Side-chain preferences at a nanobody interface with a Streptomyces GH32 C-terminal domain-containing protein

The starting design is a nanobody that lays its CDR3 loop along a short strand and a neighbouring helix of the target, a GH32 C-terminal domain-containing protein from Streptomyces. All structures and outcomes described here are computed predictions, and none is a laboratory measurement.

Target sequence: MGAQRRPADRAVPARGRGPRFRAGGRSRGPPRGAALVTIDSATSVSDANAALASVKGDLLHIKLTMEAGSAGTLGLDVLRSPGDEERTRLFYDTAAKELGVDRTRSGNVSSTVPDLGIRKGQLALVDGKLSLDVFVDRSIIEAYANTHRSITTRAYPSRTDSLGLQLFGEGSTVTSLSVWKMGGMAV

Starting nanobody, numbered sequentially rather than by an antibody scheme: QVQLVESGGGSVQAGGSLRLSCAASGQTSLLKIMGWFRQAPGKEREGVAALKTGDGTTYYADSVKGRFTVSLDNAKNTVYLQMNSLKPEDTALYYCAATKISFSGGLLSGVYQYWGQGTQVTVSA

A model of the two together, with the target as the first chain:
């Protein structure tokens, strides 16, 4: 097994260029073609998840804005199995004012040390909104939150069906969502 | 908040025609896709036809291509399903559906937010 060392929680300067993942990207470049799903008006988490149920992949670009509302936690699960056996959770804790990634259920790495699988840092919301710009590139996950914070991490699902997306955050509202496939097409 | 009301169902002999209507009310300016689904007794609901409200692009199930036409009257916020050359296997409860969520594909298998009560279509041999 390769080393699991990652530059997690390393801030990417917002001024290092806005489409840094897209501009500094590998051979994939920016999203091509129409988004798989687009939401451009206030939508419940439940309705957004119903739309996301048919979206699968490990090469995705997701742009998401949520109003936190009364939610205690909110965010996005990527690389999620249909039965929720596996997921990598990008979360915001409203009381702690913390953005994080929870890998405790990301794969079959024995999961015997769950505290080592959570990384988090301070982030204040602006106008009660969380904006995530997320790139899933196979095992590499990069997330940019509110232009102030970034998370880079890795996940190694053990299941072949850990390809799903799910939003969470009871009491929150989705104000925008776009999902694109990046690069190669799988029919 | 969007409400959908279907009309135009009924009984017809094979080879006949029917036109279904679905009047939308409420926040209809936010709708991105409108479509028709059907459910025969003992079967799962299936997509029949759909239309993107922005550019008028239409999609049809293979079983109805060439026989059914979906159209939209923006002034009346009404979507129609013209059903020609009807067959007994078209017998089903037909539902109008709509959503504010845009899909790039899979409109006949996508999950829709708003549904009508359904209108019965019966095609006798």
């Amino acid at each position: 097994m390769g080393a699991q060392r990652r530059p997690a929680d390393r801030a990417v300067p917002a001024r290092g260029r806005g489409p840094r993942f897209r501009a500094g990207g590998r051979s994939r470049g920016p999203p091509r073609g129409a988004a798989l799903v687009t939401i451009d008006s206030a939508t419940s988490v439940s309705d957004a998840n119903a739309a996301l149920a048919s979206v699968k992949g490990d090469l995705l670009h997701i742009k998401l804005t949520m109003e936190a509302g009364s939610a205690g936690t909110l965010g996005l699960d990527v690389l999620r199995s249909p039965g929720d056996e596996e997921r990598t959770r990008l979360f915001y804790d409203t009381a702690a004012k913390e953005l994080g990634v929870d890998r405790t259920r990301s794969g079959n790495v024995s999961s015997t040390v769950p505290d080592l699988g959570i990384r988090k840092g301070q982030l204040a919301l602006v106008d009660g909104k969380l904006s995530l710009d997320v790139f899933v590139d196979r095992s590499i996950i990069e997330a940019y939150a509110n232009t102030h914070r970034s998370i880079t991490t890795r996940a190694y699902p053990s299941r072949t069906d850990s390809l799903g997306l799910q939003l969470f955050g009871e009491g929150s509202t989705v104000t925008s969502l776009s999902v694109w496939k990046m690069g190669g097409m799988a029919v | 908040q969007v409400q959908l009301v279907e009309s135009g169902g009924g009984s017809v002999q094979a080879g006949g025609s029917l036109r279904l209507s679905c009047a939308a009310s409420g926040q209809t300016s936010l709708l991105k896709i409108m479509g028709w689904f059907r459910q025969a007794p003992g079967k799962e609901r299936e997509g029949v036809a759909a239309l993107k409200t922005g550019d008028g692009t239409t999609y049809y199930a293979d079983s109805v291509k060439g026989r059914f036409t979906v159209s939209l009257d923006n002034a009346k916020n009404t979507v129609y399903l013209q059903m020609n050359s009807l067959k007994p296997e078209d017998t089903a409860l037909y539902y109008c559906a709509a959503t504010k969520i845009s899909f790039s594909g899979g409109l006949l298998s996508g999950v829709y937010q708003y549904w009508g009560q359904g209108t019965q279509v019966t095609v006798s041999a």

In CDR3, Ser102 and Ser104 form backbone hydrogen bonds with target Thr38 and Leu36, respectively. Ile101 rests against target Ile39 and Ala51, and Phe103 against target Val37 and Ala51, so both bridge strand and helix. Val111 covers target Ala50, and Gln113 hydrogen-bonds to target Asp47. From CDR1, Lys32 forms a salt bridge with target Asp40. Each candidate is made from and compared with the best design so far, called the reference.

1. The first candidate carries Ser102Asp + Ser104Pro + Gly110Ala. Both serines pair with the target strand, Ser104 also contacts target Ala34 and Ala35, and Gly110 has no stable partner. Predicted affinity rises sharply, and this candidate becomes the reference. Asp102 keeps the backbone bond to target Thr38 and adds packing there. Pro104, lacking an amide hydrogen, lies against target Leu36 without bonding to it, while Ala110 grazes target Ala50. Lys100 gains a hydrogen bond to the backbone of target Ala42, and Ile101 and Val111 cover more of the helix, although Phe103 loosens from target Val37 and Gln113 loses its hydrogen bond. Better seating of the whole loop may explain the gain, but no single substitution can be credited.

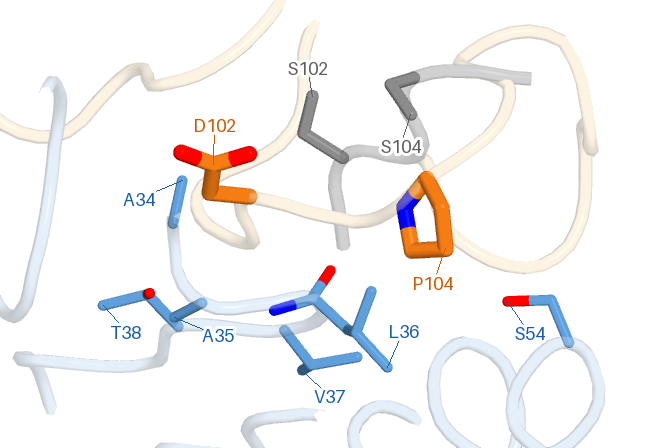
Ser104Pro and Ser102Asp beside target Leu36, Val37 and Thr38, with old side chains in gray, new ones in orange and target residues in blue. The close-ups each come from a single predicted structure, whose polar contacts are dashed; the text counts only contacts that most of the models share.

2. Ile101Val + Val111Tyr alters the isoleucine touching target Ile39, Asp47 and Ala51 and the valine touching target Ala50 and Ala51. The candidate is far inferior by the score. No reliable binding mode emerges, so new contacts cannot be assigned. Shortening one side chain while enlarging the other may spoil the fit against the helix.

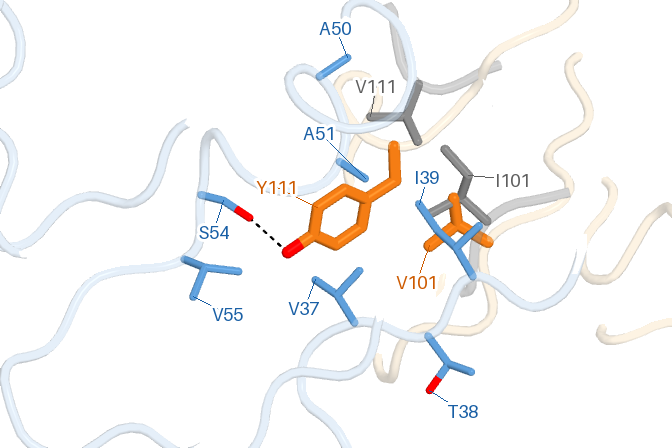
Ile101Val and Val111Tyr near target Ile39, Ala50, Ala51 and Ser54.

3. In Lys32Thr + Pro104Ile, the lysine paired with target Asp40 and the proline resting on target Leu36 are replaced. This design is predicted to bind much more weakly. Ile104 packs against target Leu36 and restores the backbone bond, but Thr32 finds no lasting partner. Lost contact with target Asp40 is the likelier cause, since threonine has little reach.

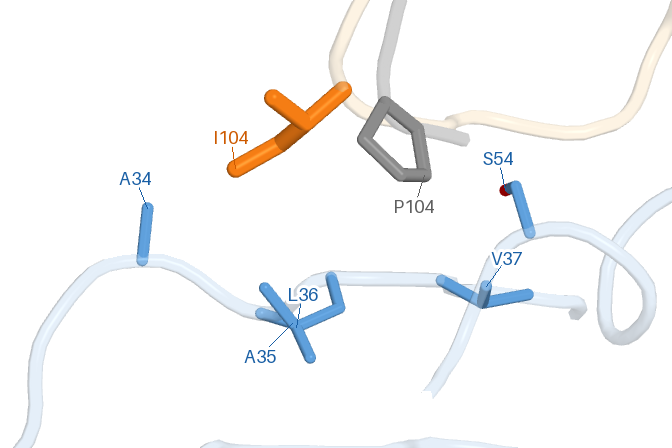
Pro104Ile beside target Ala34, Ala35, Leu36 and Val37.

4. Asp102Ser + Val111Pro changes the aspartate lying on target Thr38 and the valine covering target Ala50 and Ala51. Predicted affinity falls. Ser102 retains only the backbone bond, Pro111 reaches only target Ala50, and Ile101 comes away from target Asp47. The thinner packing seems to outweigh the contacts regained by Phe103 with target Ala51 and by Gln113 with target Asp47.

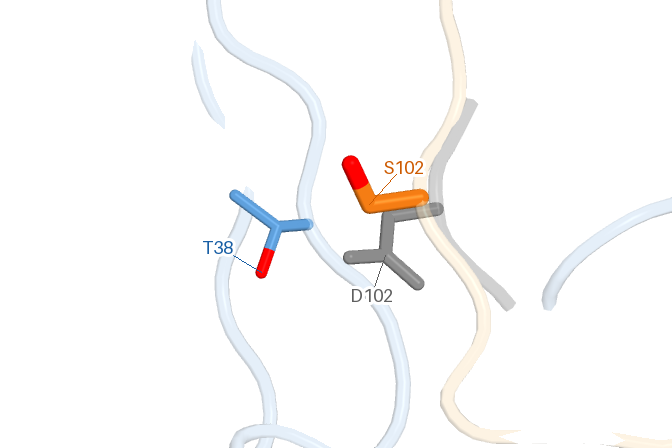
Asp102Ser next to target Thr38.

5. Lys32Thr + Ile101Val + Pro104Ile involves the salt bridge to target Asp40, the packing on target Ile39, Asp47 and Ala51, and the contact with target Leu36. The combination is expected to reduce affinity greatly, and the nanobody cannot be placed with confidence. Because two of these substitutions already fare badly together in candidate 3, the part played by Val101 is unclear.

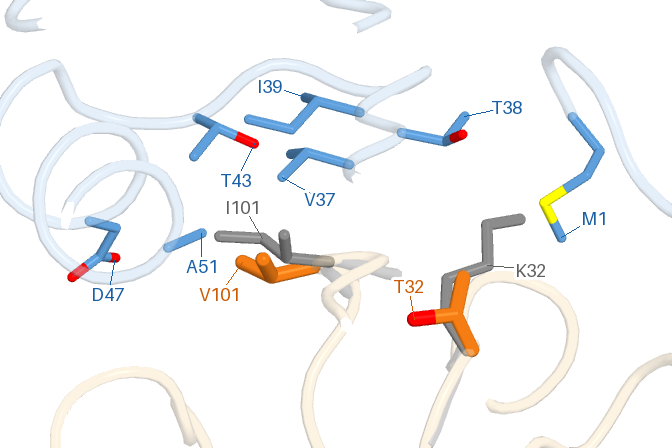
Ile101Val and Lys32Thr, overlaid on the reference pose, with target Thr38, Ile39, Asp47 and Ala51.

6. Asp102Asn + Phe103Tyr + Pro104Val rewrites the segment along the target strand. Asp102 and Pro104 contact target Thr38 and Leu36, while Phe103 only brushes target Leu36, Val37, Ala51 and Ser54. By the score, the result is far inferior. Tyr103 settles on target Val37 and Ala51, and Val104 contacts target Ala34 through Leu36, with a backbone bond to the latter. Asn102 keeps its backbone bond but loses its packing, and Val111 leaves target Ala51. These mixed changes do not explain so large a decline.

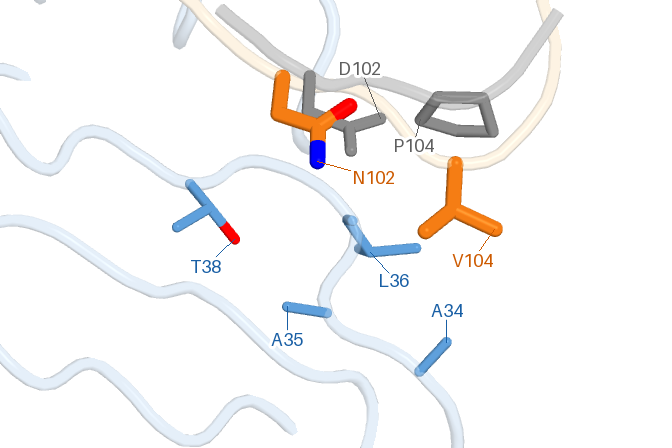
Pro104Val and Asp102Asn with target Ala34, Ala35, Leu36 and Thr38, the old binder overlaid on the new pose.

7. Leu30Ser + Asp102Gln replaces a CDR1 leucine that skims target Ser41 and the aspartate on target Thr38. Predicted affinity is essentially unchanged, and the reference stands. Ser30 makes no steady contact, whereas Gln102 preserves the backbone bond and packing and adds another hydrogen bond to target Thr38. Nearby contacts are traded, with Pro104 gaining target Ser54 and Ile101 losing target Ala51. Position 102 apparently does not require a negative charge.

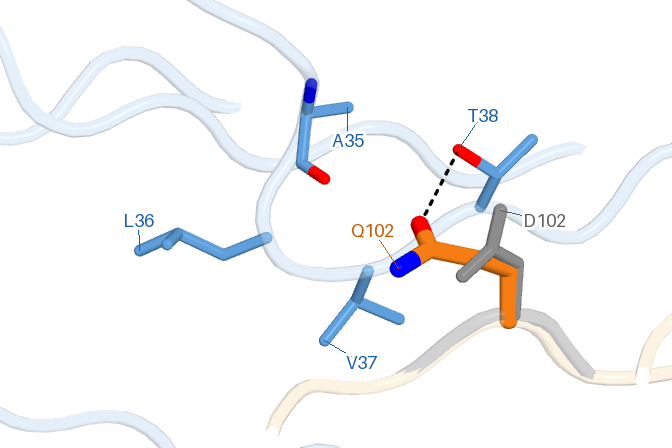
Asp102Gln alongside target Ala35, Leu36, Val37 and Thr38.

8. Lys32Val alone replaces the salt-bridge partner of target Asp40. Predicted affinity falls steeply. Val32 has no persistent contact with the target, much like the similarly shaped threonine in candidate 3. This isolated substitution suggests that a short side chain here gives up an important hold on the target.

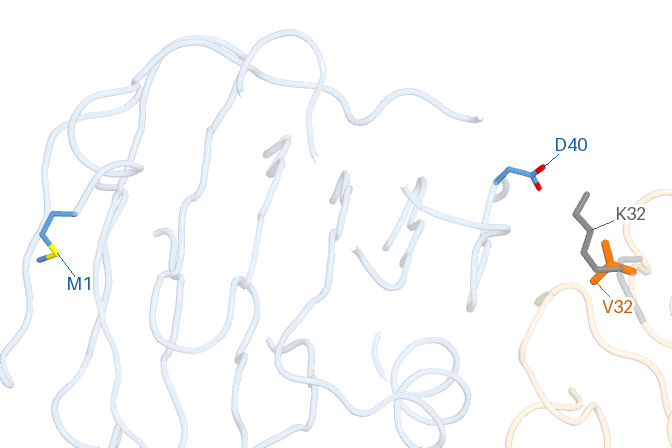
Lys32Val with target Met1 and Asp40.

9. Lys100Val + Pro104Arg exchanges the lysine bonded to the backbone of target Ala42 and the proline on target Leu36. Much weaker binding is predicted, with no dependable pose. Valine offers no side-chain hydrogen bond, and arginine may suit the nonpolar surface around target Leu36 poorly, but the two effects cannot be separated.

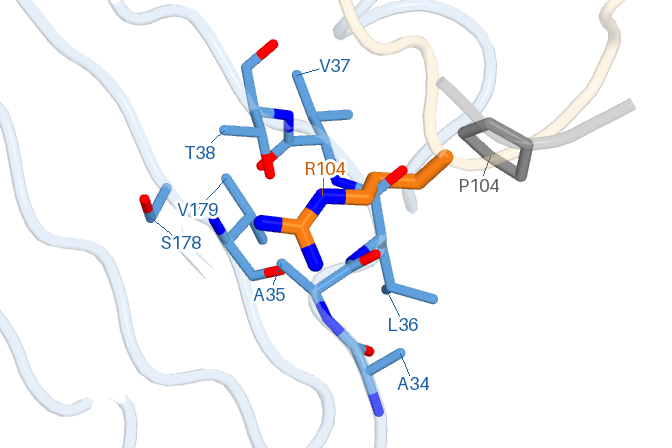
Pro104Arg, overlaid on the reference pose, near target Ala34, Ala35, Leu36 and Val37.

10. Lys100His + Ile101Pro + Phe103Ile changes the residues that bond to target Ala42, pack between target Ile39 and the helix, and lightly touch target Val37 and its surroundings. The candidate is far inferior by the score, and its placement is uncertain. Proline at 101 could distort the backbone just where the loop pairs with the target strand, although either accompanying substitution may contribute.

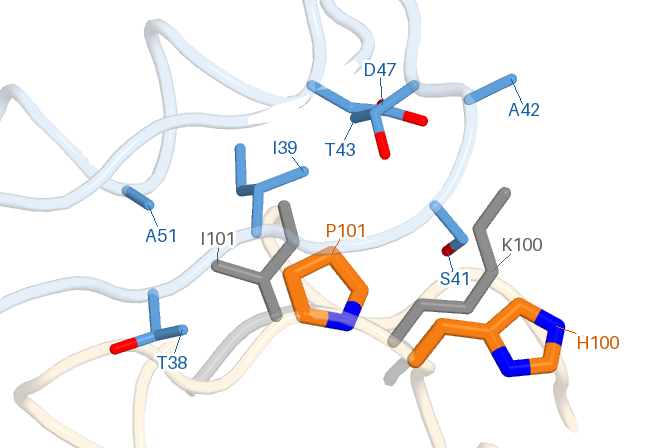
Ile101Pro and Lys100His, overlaid on the reference pose, with target Ile39, Ala42, Thr43 and Asp47.

11. Ile101Val + Leu108Val shortens two side chains, the first lodged against target Ile39, Asp47 and Ala51, the second just reaching target Ser54. The pair is expected to reduce affinity substantially. No trustworthy arrangement of the complex results. Every candidate containing Val101 has fared badly, which suggests that the extra carbon of isoleucine matters, though that substitution is not tested alone.

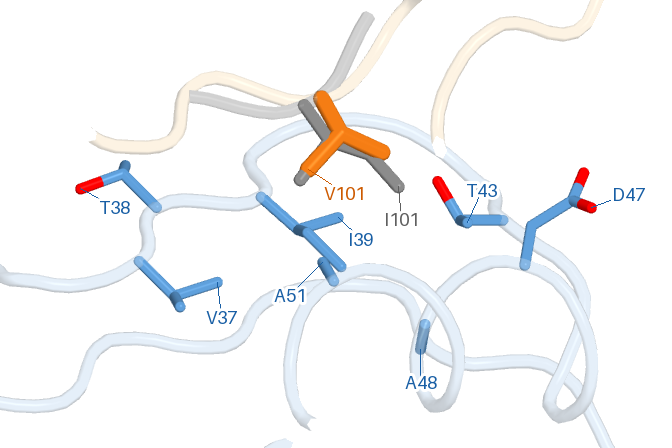
Ile101Val among target Ile39, Thr43, Asp47 and Ala51.

12. Ile101Leu + Asp102Gly + Phe103Pro replaces consecutive residues that pack by target Ile39, pair with target Thr38 and graze target Val37. Predicted affinity drops markedly, and the binding mode is unresolved. A flexible glycine followed by a constrained proline probably disfavors the extended backbone needed for strand pairing, so little can be concluded about leucine itself.

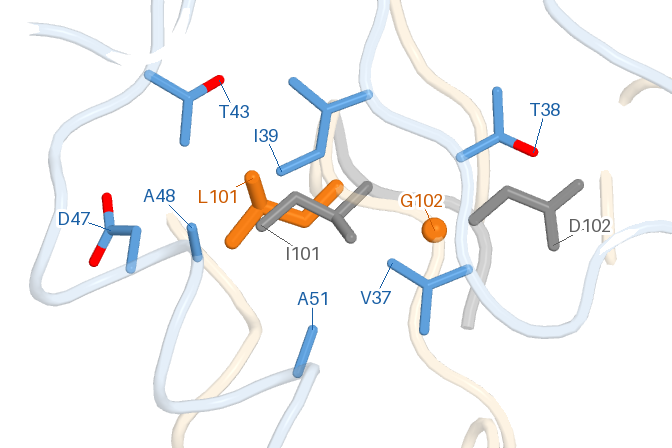
Ile101Leu and Asp102Gly, overlaid on the reference pose, with target Val37, Thr38, Ile39 and Ala51.

13. Ile101His + Leu108His substitutes the isoleucine between target Ile39 and the helix and the leucine at the edge of target Ser54. The nanobody is predicted to bind far more weakly and adopts no convincing pose. A flat, polar ring may be a poor match for the largely aliphatic site around position 101, although His108 could share responsibility.

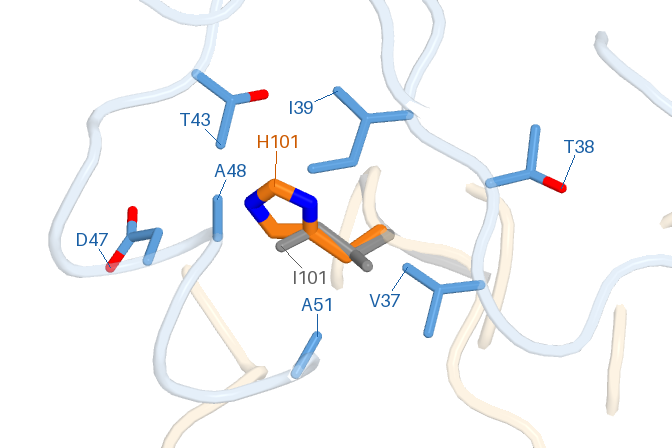
Ile101His, overlaid on the reference pose, near target Ile39, Asp47 and Ala51.

14. Lys32Trp exchanges the lysine paired with target Asp40 for an aromatic residue. The substitution is expected to enhance affinity, and it is carried into a new reference. Trp32 hydrogen-bonds to target Asp40 and packs against target Arg22, Thr38 and Asp40. The pose shifts, bringing binder Ala24 and Thr28 onto target Phe21, with Thr28 also bonding to the backbone of target Arg20. A positive charge at position 32 is thus dispensable. What seems to matter is reaching target Asp40 with a hydrogen-bond donor, which the indole does while adding packing surface.

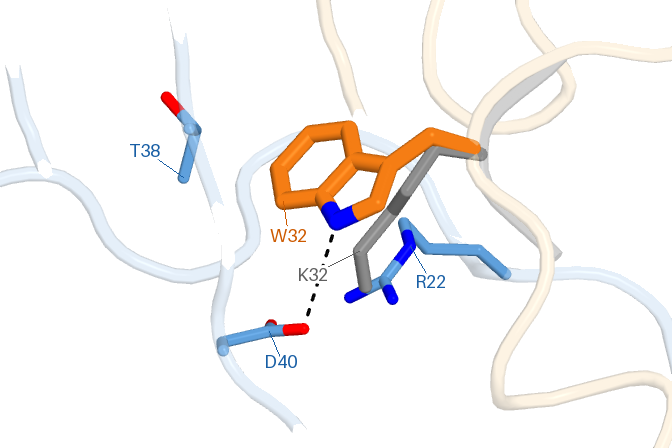
Lys32Trp with target Arg22, Thr38 and Asp40, the old binder overlaid on the new pose.

15. Pro104Val + Leu108Arg acts on a proline that now only brushes target Leu36, Val37 and Ser54 and a leucine that skims target Ser54. This candidate is predicted to bind more tightly and becomes the reference. Val104 packs against target Leu36 and forms the backbone bond unavailable to proline. Arg108 hydrogen-bonds to target Ser54 and the backbone of target Ala50 and Ala51, while Lys100 gains packing on target Thr43. Arginine plausibly suits the carbonyl groups at the end of the helix. Neither substitution is isolated, however, and candidates 3 and 6 show that restoring the bond at 104 does not guarantee a gain.

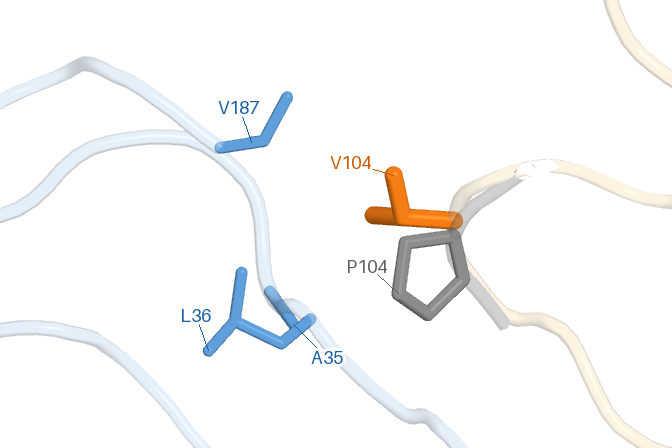
Pro104Val with target Ala35, Leu36 and Val187, the old binder overlaid on the new pose.

16. Phe103Tyr adds a hydroxyl to a ring that makes only glancing contact with target Leu36. The candidate is inferior by the score, so phenylalanine is retained. Tyr103 lightly touches target Leu36 and Val37 and gains no hydrogen bond to the target. An unpaired hydroxyl near nonpolar groups may be costly, but the contacts offer no clear explanation.

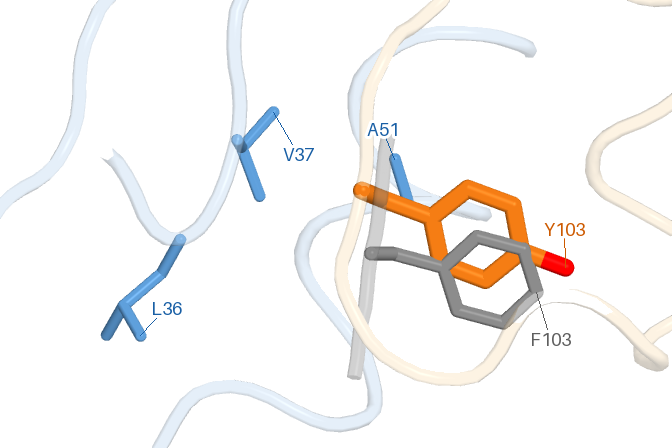
Phe103Tyr near target Leu36, Val37 and Ala51.

The best design overall is candidate 15, which differs from the start by Lys32Trp + Ser102Asp + Ser104Val + Leu108Arg + Gly110Ala. It is far superior to the starting nanobody by the score, and its interface is predicted with confidence.

Final sequence: QVQLVESGGGSVQAGGSLRLSCAASGQTSLLWIMGWFRQAPGKEREGVAALKTGDGTTYYADSVKGRFTVSLDNAKNTVYLQMNSLKPEDTALYYCAATKIDFVGGLRSAVYQYWGQGTQVTVSA

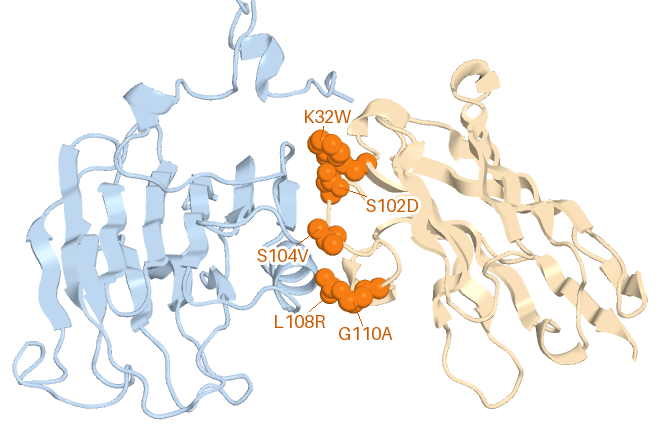
The whole final complex, with the target in pale blue, the binder in pale orange and side chains that differ from the start as orange spheres.

The predictions favor a binder that pairs its backbone with target Leu36 and Thr38 while covering the adjacent helix. Binder positions 102 and 104 supply the pairing, with aspartate or apparently glutamine at 102 packing on target Thr38, and valine at 104 favored in the company of Arg108. Isoleucine at 101 and valine at 111 provide aliphatic packing around target Ile39, Ala50 and Ala51, and Gln113 rests on target Asp47. Long hydrogen-bond donors secure the margins: Trp32 at target Asp40, Lys100 at target Ala42, and Arg108 at the end of the helix. The predictions disfavor short side chains at 32 and tyrosine in place of Phe103. On the weaker evidence of combined substitutions, they also argue against replacing Lys100, Ile101 or Val111, and against placing glycine or proline within positions 101 to 103.